The starting design is a 70-residue minibinder that lays two helices against its target, an HTH MarR-type domain-containing protein from Bacillaceae.

Target sequence: MANSGQEPVVLTHLKMVEHLAKRIGDEHLKQIGLTQSQADVIILLAHESDKVFHQRDIERALNYTNPTVTGLLNRLEQKDFIVRQVDPDDSRARIIKLTDAALDVLEEIYRSIRQTEQMILEGFSKEEMDILMPFMSRMAKNALRHV

Starting binder: SPLSRRELEAAAAKFFLAFRLLLRLLDRRAARRRRGEDDDDEDEEDEPAKEVVQRGIEAFDAYARGYRAQ

Backbone model:
Amino acid sequence: MANSGQEPVVLTHLKMVEHLAKRIGDEHLKQIGLTQSQADVIILLAHESDKVFHQRDIERALNYTNPTVTGLLNRLEQKDFIVRQVDPDDSRARIIKLTDAALDVLEEIYRSIRQTEQMILEGFSKEEMDILMPFMSRMAKNALRHV
Amino acid sequence: SPLSRRELEAAAAKFFLAFRLLLRLLDRRAARRRRGEDDDDEDEEDEPAKEVVQRGIEAFDAYARGYRAQ
């Protein structure tokens, strides 16, 4: 059925909720010395650990500009959360890897995500969550087809 | 079989990252349309980001199926 006559305000509200969640999460991450963008790099590298990452791969995977990722990697290296190693197959390229220190901090990043979700989803029943999760997935799939 | 606590946490993190990335990709597409750029200019540059989004959605679907089975 066509959705004629309905205002397309749902995505605007989702963006507002995401912005608020980011503010909450940034406060939690600040206590462990991270920004959300730095945590995103750690999450990407941890969950794609079978891939070899150069800086450009991170730029493309996270849709960040070169200067943004350069700054993120410099700060993560200063904190000993990444190392840059010469690529044995291309001496001009560097492979980006997480250190053990970054793997230890992943538990704190997960805790920050849980705390943020608990605050935003406060008061939702199981029945409401059973409906919400499939709707969120369906919206994400629809949106992905148009990007 | 049910996902472990670590697997559930990883799935949530993957989805949270994917959702923020999806919103960024949508914003960039909307901006290109306002400038009159061709929507057929989906480029190879965005494919790795789309793959991250897709994997995060898949992780969330697996998590949601485990939650409903309770």

On the binder's first helix, A13, F16 and L17 cover a patch that includes target I43, L44, Y110 and I113, while E9 and R20 form salt bridges with target R114 and D40. The second helix runs past target R60 and A61, then along the stretch from K126 to V147. All structures and binding effects here are computed, not measured. Each round mutates the best design so far, called the reference, and mutations always name binder residues.

What does A13P/K14R do to the starting design?

Result: Predicted binding is essentially unchanged, and the reference stays. P13 keeps alanine's contacts with target I43 and Y110 and adds I113, while R14 rests on target H47 as lysine did. Binder E9 loses its salt bridge, which may offset the extra packing.

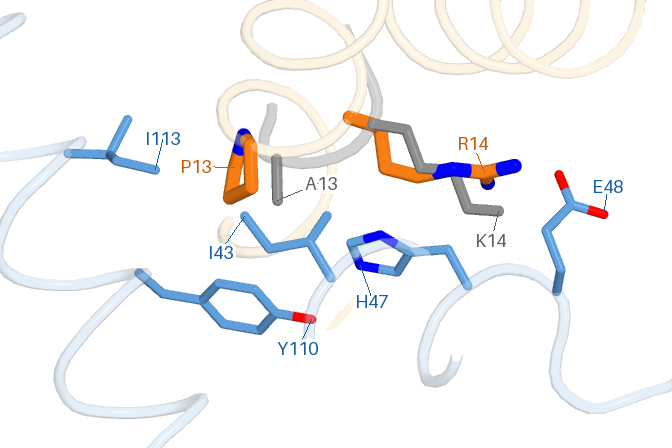
A13P/K14R, with old side chains in gray, new ones in orange and target I43, H47, E48, Y110 and I113 in blue. These views use one predicted model apiece and draw its polar contacts as dashes; the text goes by what most predictions agree on, which may be fewer bonds.

How does E9M/L17I/A64R/R68P fare?

Result: It ranks worse. M9 cannot form the salt bridge with target R114, I17 exchanges target L44 and L62 for I43, and P68 lets go of target D130. These losses plausibly outweigh the new contact between R64 and target P134.

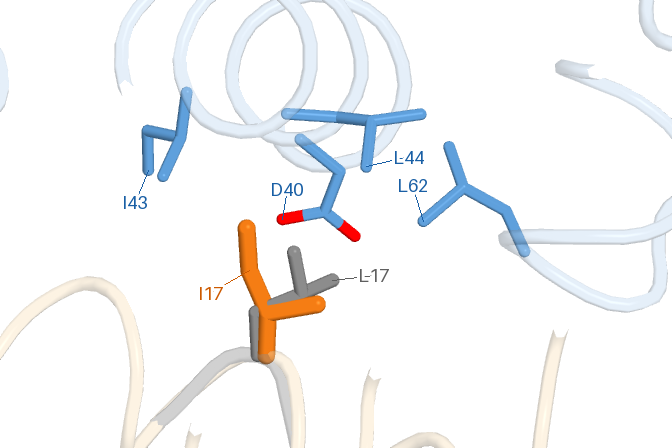
L17I among target D40, I43, L44 and L62.

What should we expect from E42V/V53T?

Result: The predicted effect is strongly negative, and the binder cannot be placed reliably. E42 has no stable partner in the reference, whereas V53 lies against target L144. Burying a hydroxyl there could be costly, though neither mutation is tested alone.

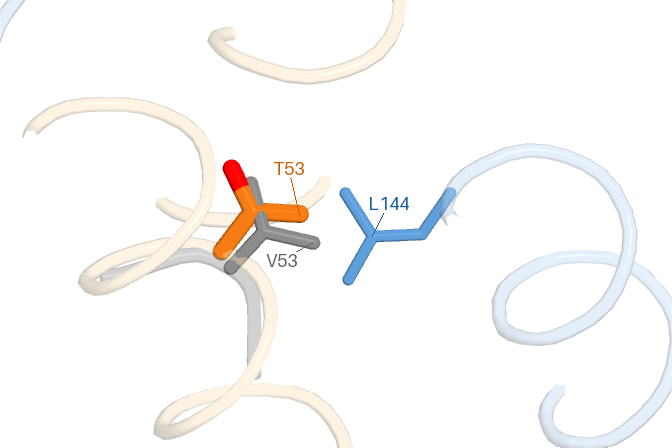
V53T beside target L144.

What happens with A13L/R24E/A49D?

Result: The variant is predicted to bind far more weakly, with no dependable binding geometry. In the reference, A13 fits against target I43 and Y110, R24 hydrogen-bonds to the target L62 backbone, and A49 pairs backbone to backbone with target R60. Crowding at either alanine, or losing arginine's hydrogen bond, could be responsible.

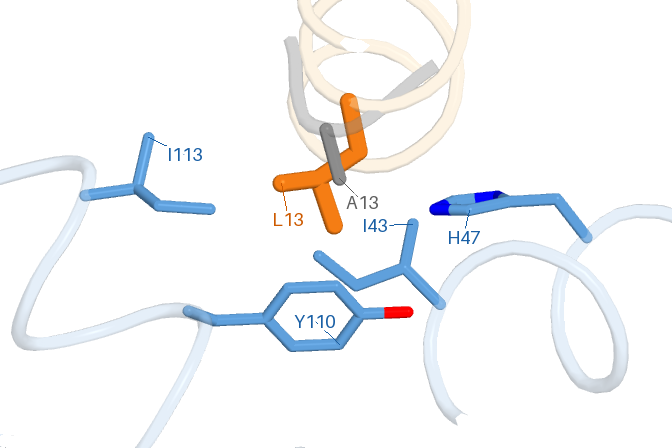
A13L with target I43, H47, Y110 and I113.

And if we make L22S/E51Q/V52A?

Result: It ranks much worse, and its position on the target becomes uncertain. In the reference, L22 meets target A140 and A143, V52 meets target A61, and E51 only grazes target K51. Lost hydrophobic surface on both binder helices is a likely explanation.

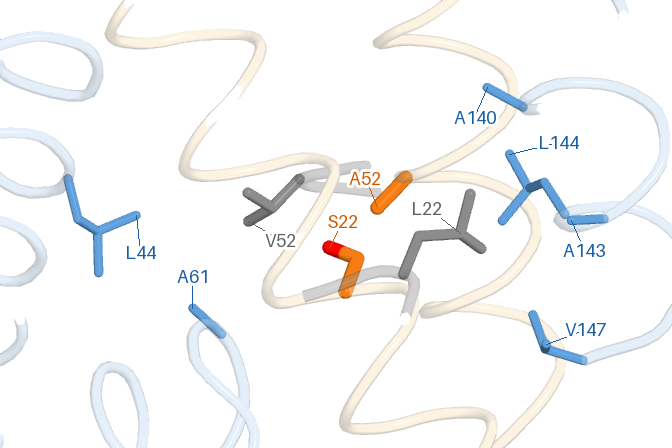
L22S/V52A laid onto the reference pose, near target A61, A140 and A143.

Where does K14F/R28K leave us?

Result: It is predicted to bind better and becomes the reference. F14 takes over lysine's contact with target H47, and an aromatic ring may suit the flat histidine better than a flexible, charged chain. K28 loses arginine's hydrogen bond to target N63, so F14 seems the likelier contributor, but the pair is never separated.

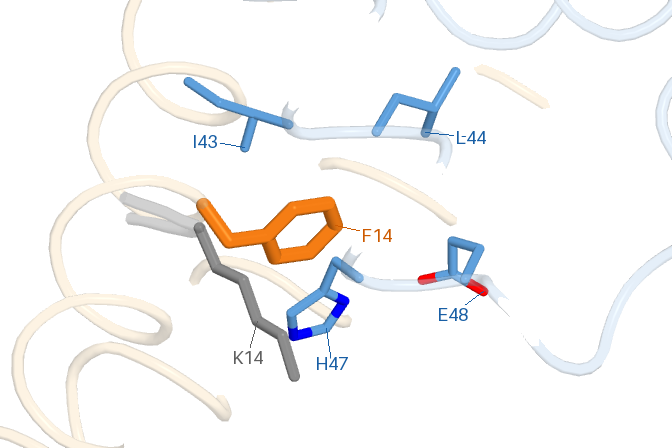
K14F near target I43, L44, H47 and E48.

What follows from L23V/E45D/F60V/D61E?

Result: The ranking hardly moves, so the reference is kept. V23 leaves target E18, V60 leaves target M133, M136 and S137, and E61 loses the bonds to target S137 and K141. D45 shifts its salt bridge from target R56 to R60. The contacts do not explain why so much loss is tolerated.

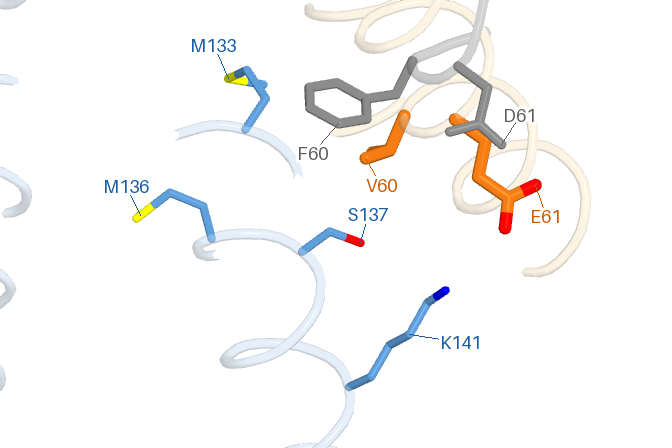
F60V/D61E opposite target M133, M136, S137 and K141.

How about F14Y/R29Q/V52W/R68E?

Result: Predicted binding is much worse. Y14 adds a hydrogen bond to target E48, and W52 spreads beyond target A61 to L44, E48 and F53. However, Q29 loses its hold on target H146, and E68 turns a salt bridge with target D130 into a meeting of like charges. That repulsion, or tryptophan's bulk, may outweigh the added contacts.

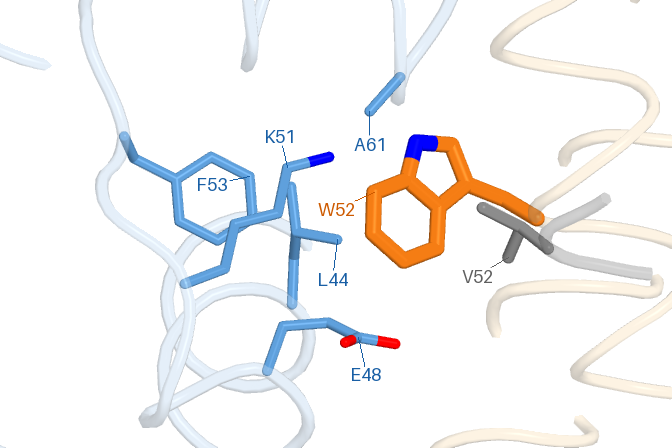
V52W among target L44, E48, F53 and A61.

What is the effect of R5Q/E9D/A12L?

Result: The predicted effect is positive, and all three mutations join the reference. L12 reaches target I113 and E117, where alanine had no lasting contact. Q5 removes a positive charge near target R114, while D9 keeps the salt bridge to R114 and no longer sits close to the target's acidic E107. Both added packing and reduced repulsion could contribute.

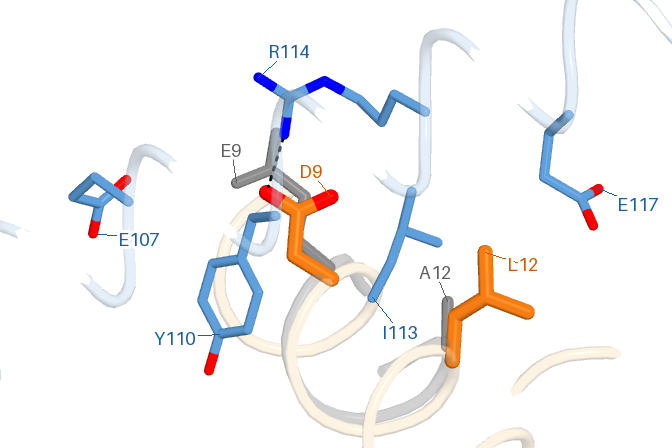
E9D/A12L with target E107, Y110, I113, R114 and E117.

How does A10G/F16L/K50A compare?

Result: It ranks about level and is not adopted. G10, like alanine, only brushes target H47 and Y110. L16 keeps target I113 but drops E117, and A50 gives up the hydrogen bond to the target V147 backbone. A new contact between binder F14 and target E48 may compensate.

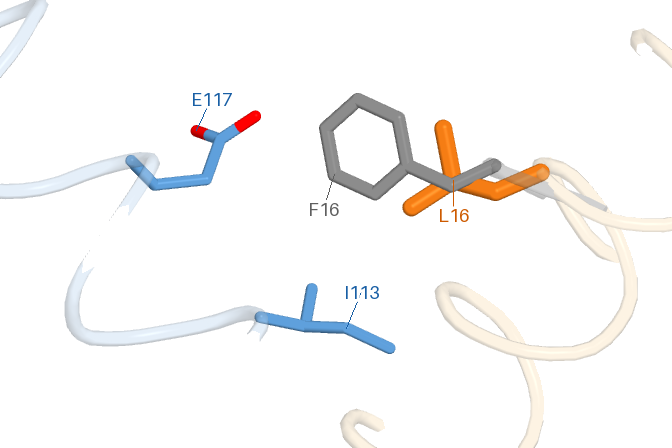
F16L beside target I113 and E117.

What would R29N/P48Y/R55K do?

Result: The predicted effect is neutral, leaving the reference in place. Y48 extends proline's contact with target R60 to K51, D57 and A61, and K55 retains the salt bridge with target E48. Meanwhile, binder positions 29 and 49 lose their hydrogen bonds to the target backbone, so gains and losses may cancel.

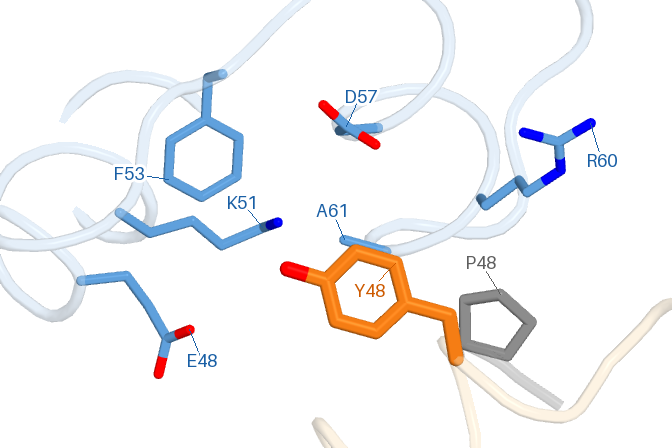
P48Y near target K51, D57, R60 and A61.

What comes of L23Y/E42F?

Result: Predicted binding stays much the same, and neither mutation is kept. Position 23 has no stable target contact before or after. F42 finds target V147 as binder L22 loses it. Since position 42 accepts this hydrophobic residue, V53T looks the likelier culprit in the earlier E42V/V53T round.

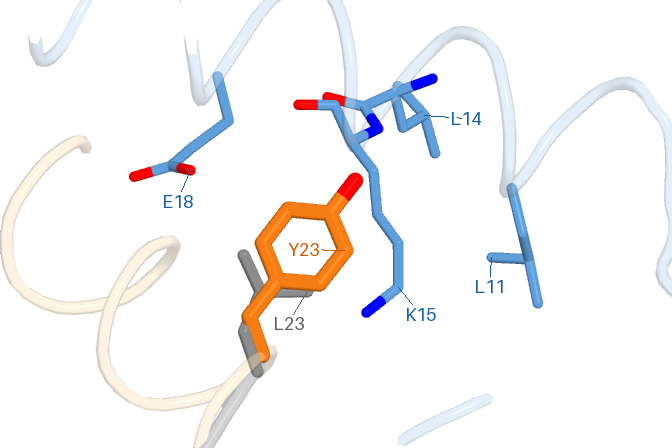
L23Y with target L11, L14, K15 and E18.

Which way does F14N/F19L/K50D/A64R go?

Result: This variant ranks far worse. N14 hydrogen-bonds to target H47 but lacks the ring, L19 loses a faint contact with target E18, D50 releases target V147, and R64 stays on target M133. Binder L17 and L22 also lose some packing. The K50A variant tolerates losing V147, so the missing ring or the new charges are more plausible causes.

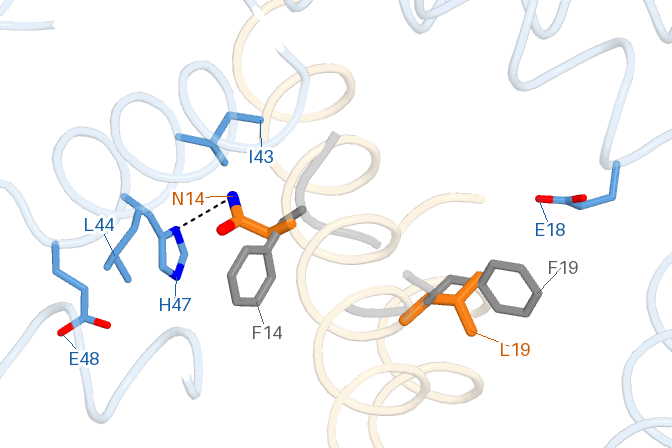
F14N/F19L with target E18, I43, H47 and E48.

What do we get from A10G/F16L/L17M/R29A?

Result: It is predicted to bind more tightly and becomes the reference. G10 and L16 behave as in their earlier, neutral round, which points toward L17M, R29A or retaining K50. M17 touches the same target residues as leucine, D40, I43, L44 and L62, while A29 loses the hydrogen bond to target H146. Flexible methionine may fit more comfortably, but the contacts alone do not account for the gain.

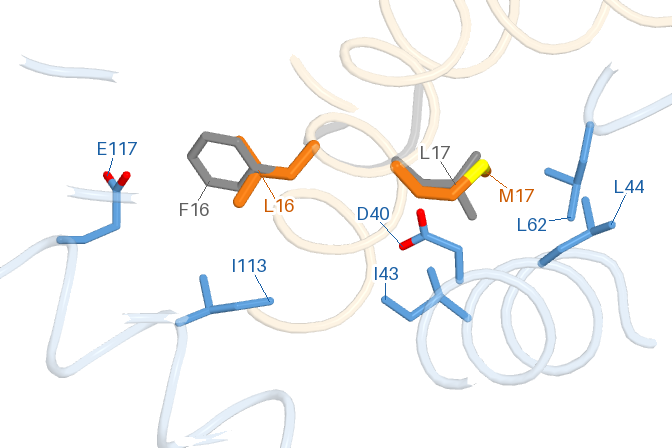
L17M/F16L among target D40, I43, L44, L62 and I113.

Where does A11N/F15Y/D43R land?

Result: It ranks roughly even with the reference, which stands. N11 turns a glancing contact with target H47 into a hydrogen bond, Y15 now just reaches target M136 and A140, and position 43 still has no steady partner. These peripheral additions appear to count for little.

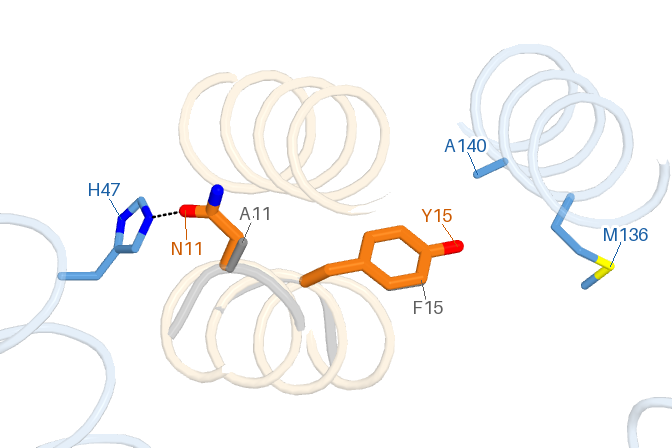
A11N/F15Y near target H47, M136 and A140.

What happens with V52E/R68Y?

Result: It is predicted to bind worse. E52 remains on target A61 but brings a negative charge close to target E48. Y68 trades the hydrogen bond to target K126 for bonds to the backbone of M129 and D130, while binder Y67 loses target M133. Repulsion at position 52 is a reasonable suspect, though Y68 may share the cost.

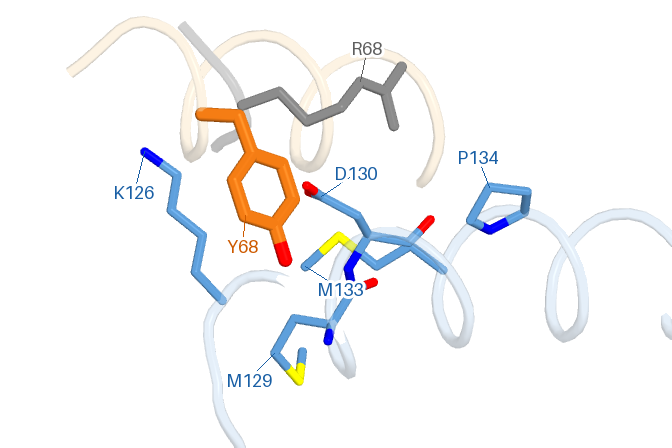
R68Y with target K126, M129, D130 and M133.

The best design overall is therefore R5Q/E9D/A10G/A12L/K14F/F16L/L17M/R28K/R29A. It ranks far better than the start, and its interface is predicted with confidence.

Final binder: SPLSQRELDGALAFFLMAFRLLLRLLDKAAARRRRGEDDDDEDEEDEPAKEVVQRGIEAFDAYARGYRAQ

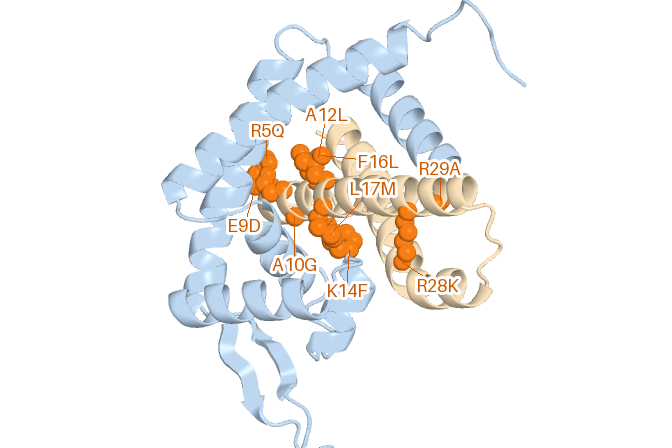
The final complex, with the target in pale blue, the binder in pale orange and side chains that differ from the start as orange spheres.

So what does this target want from a binder? On the first helix, the predictions favor a hydrophobic face: leucines at 12 and 16 against target I113, a compact residue at 13, phenylalanine at 14 on target H47, and methionine at 17 against target I43, L44 and L62. Polar anchors flank it, with an acid at 9 for target R114 and arginines at 20 and 24 for target D40 and the L62 backbone. Binder L22, L25 and L26 cover the target's C-terminal end.

On the second helix, the predictions favor keeping A49, V52 and V53 modest in size and nonpolar, against target R60, A61 and L144 respectively. Binder F60 and D61 lie in the interface but tolerate change in the combination tried.

Because every round combines mutations, the warnings are inferences. The predictions argue against like charges beside target E48, D130 or R114, polar replacements for binder L22 and V53, and extra bulk or charge at binder A13 and A49. Every variant that changes binder V52, A64 or R68 ranks worse, even those that gain contacts.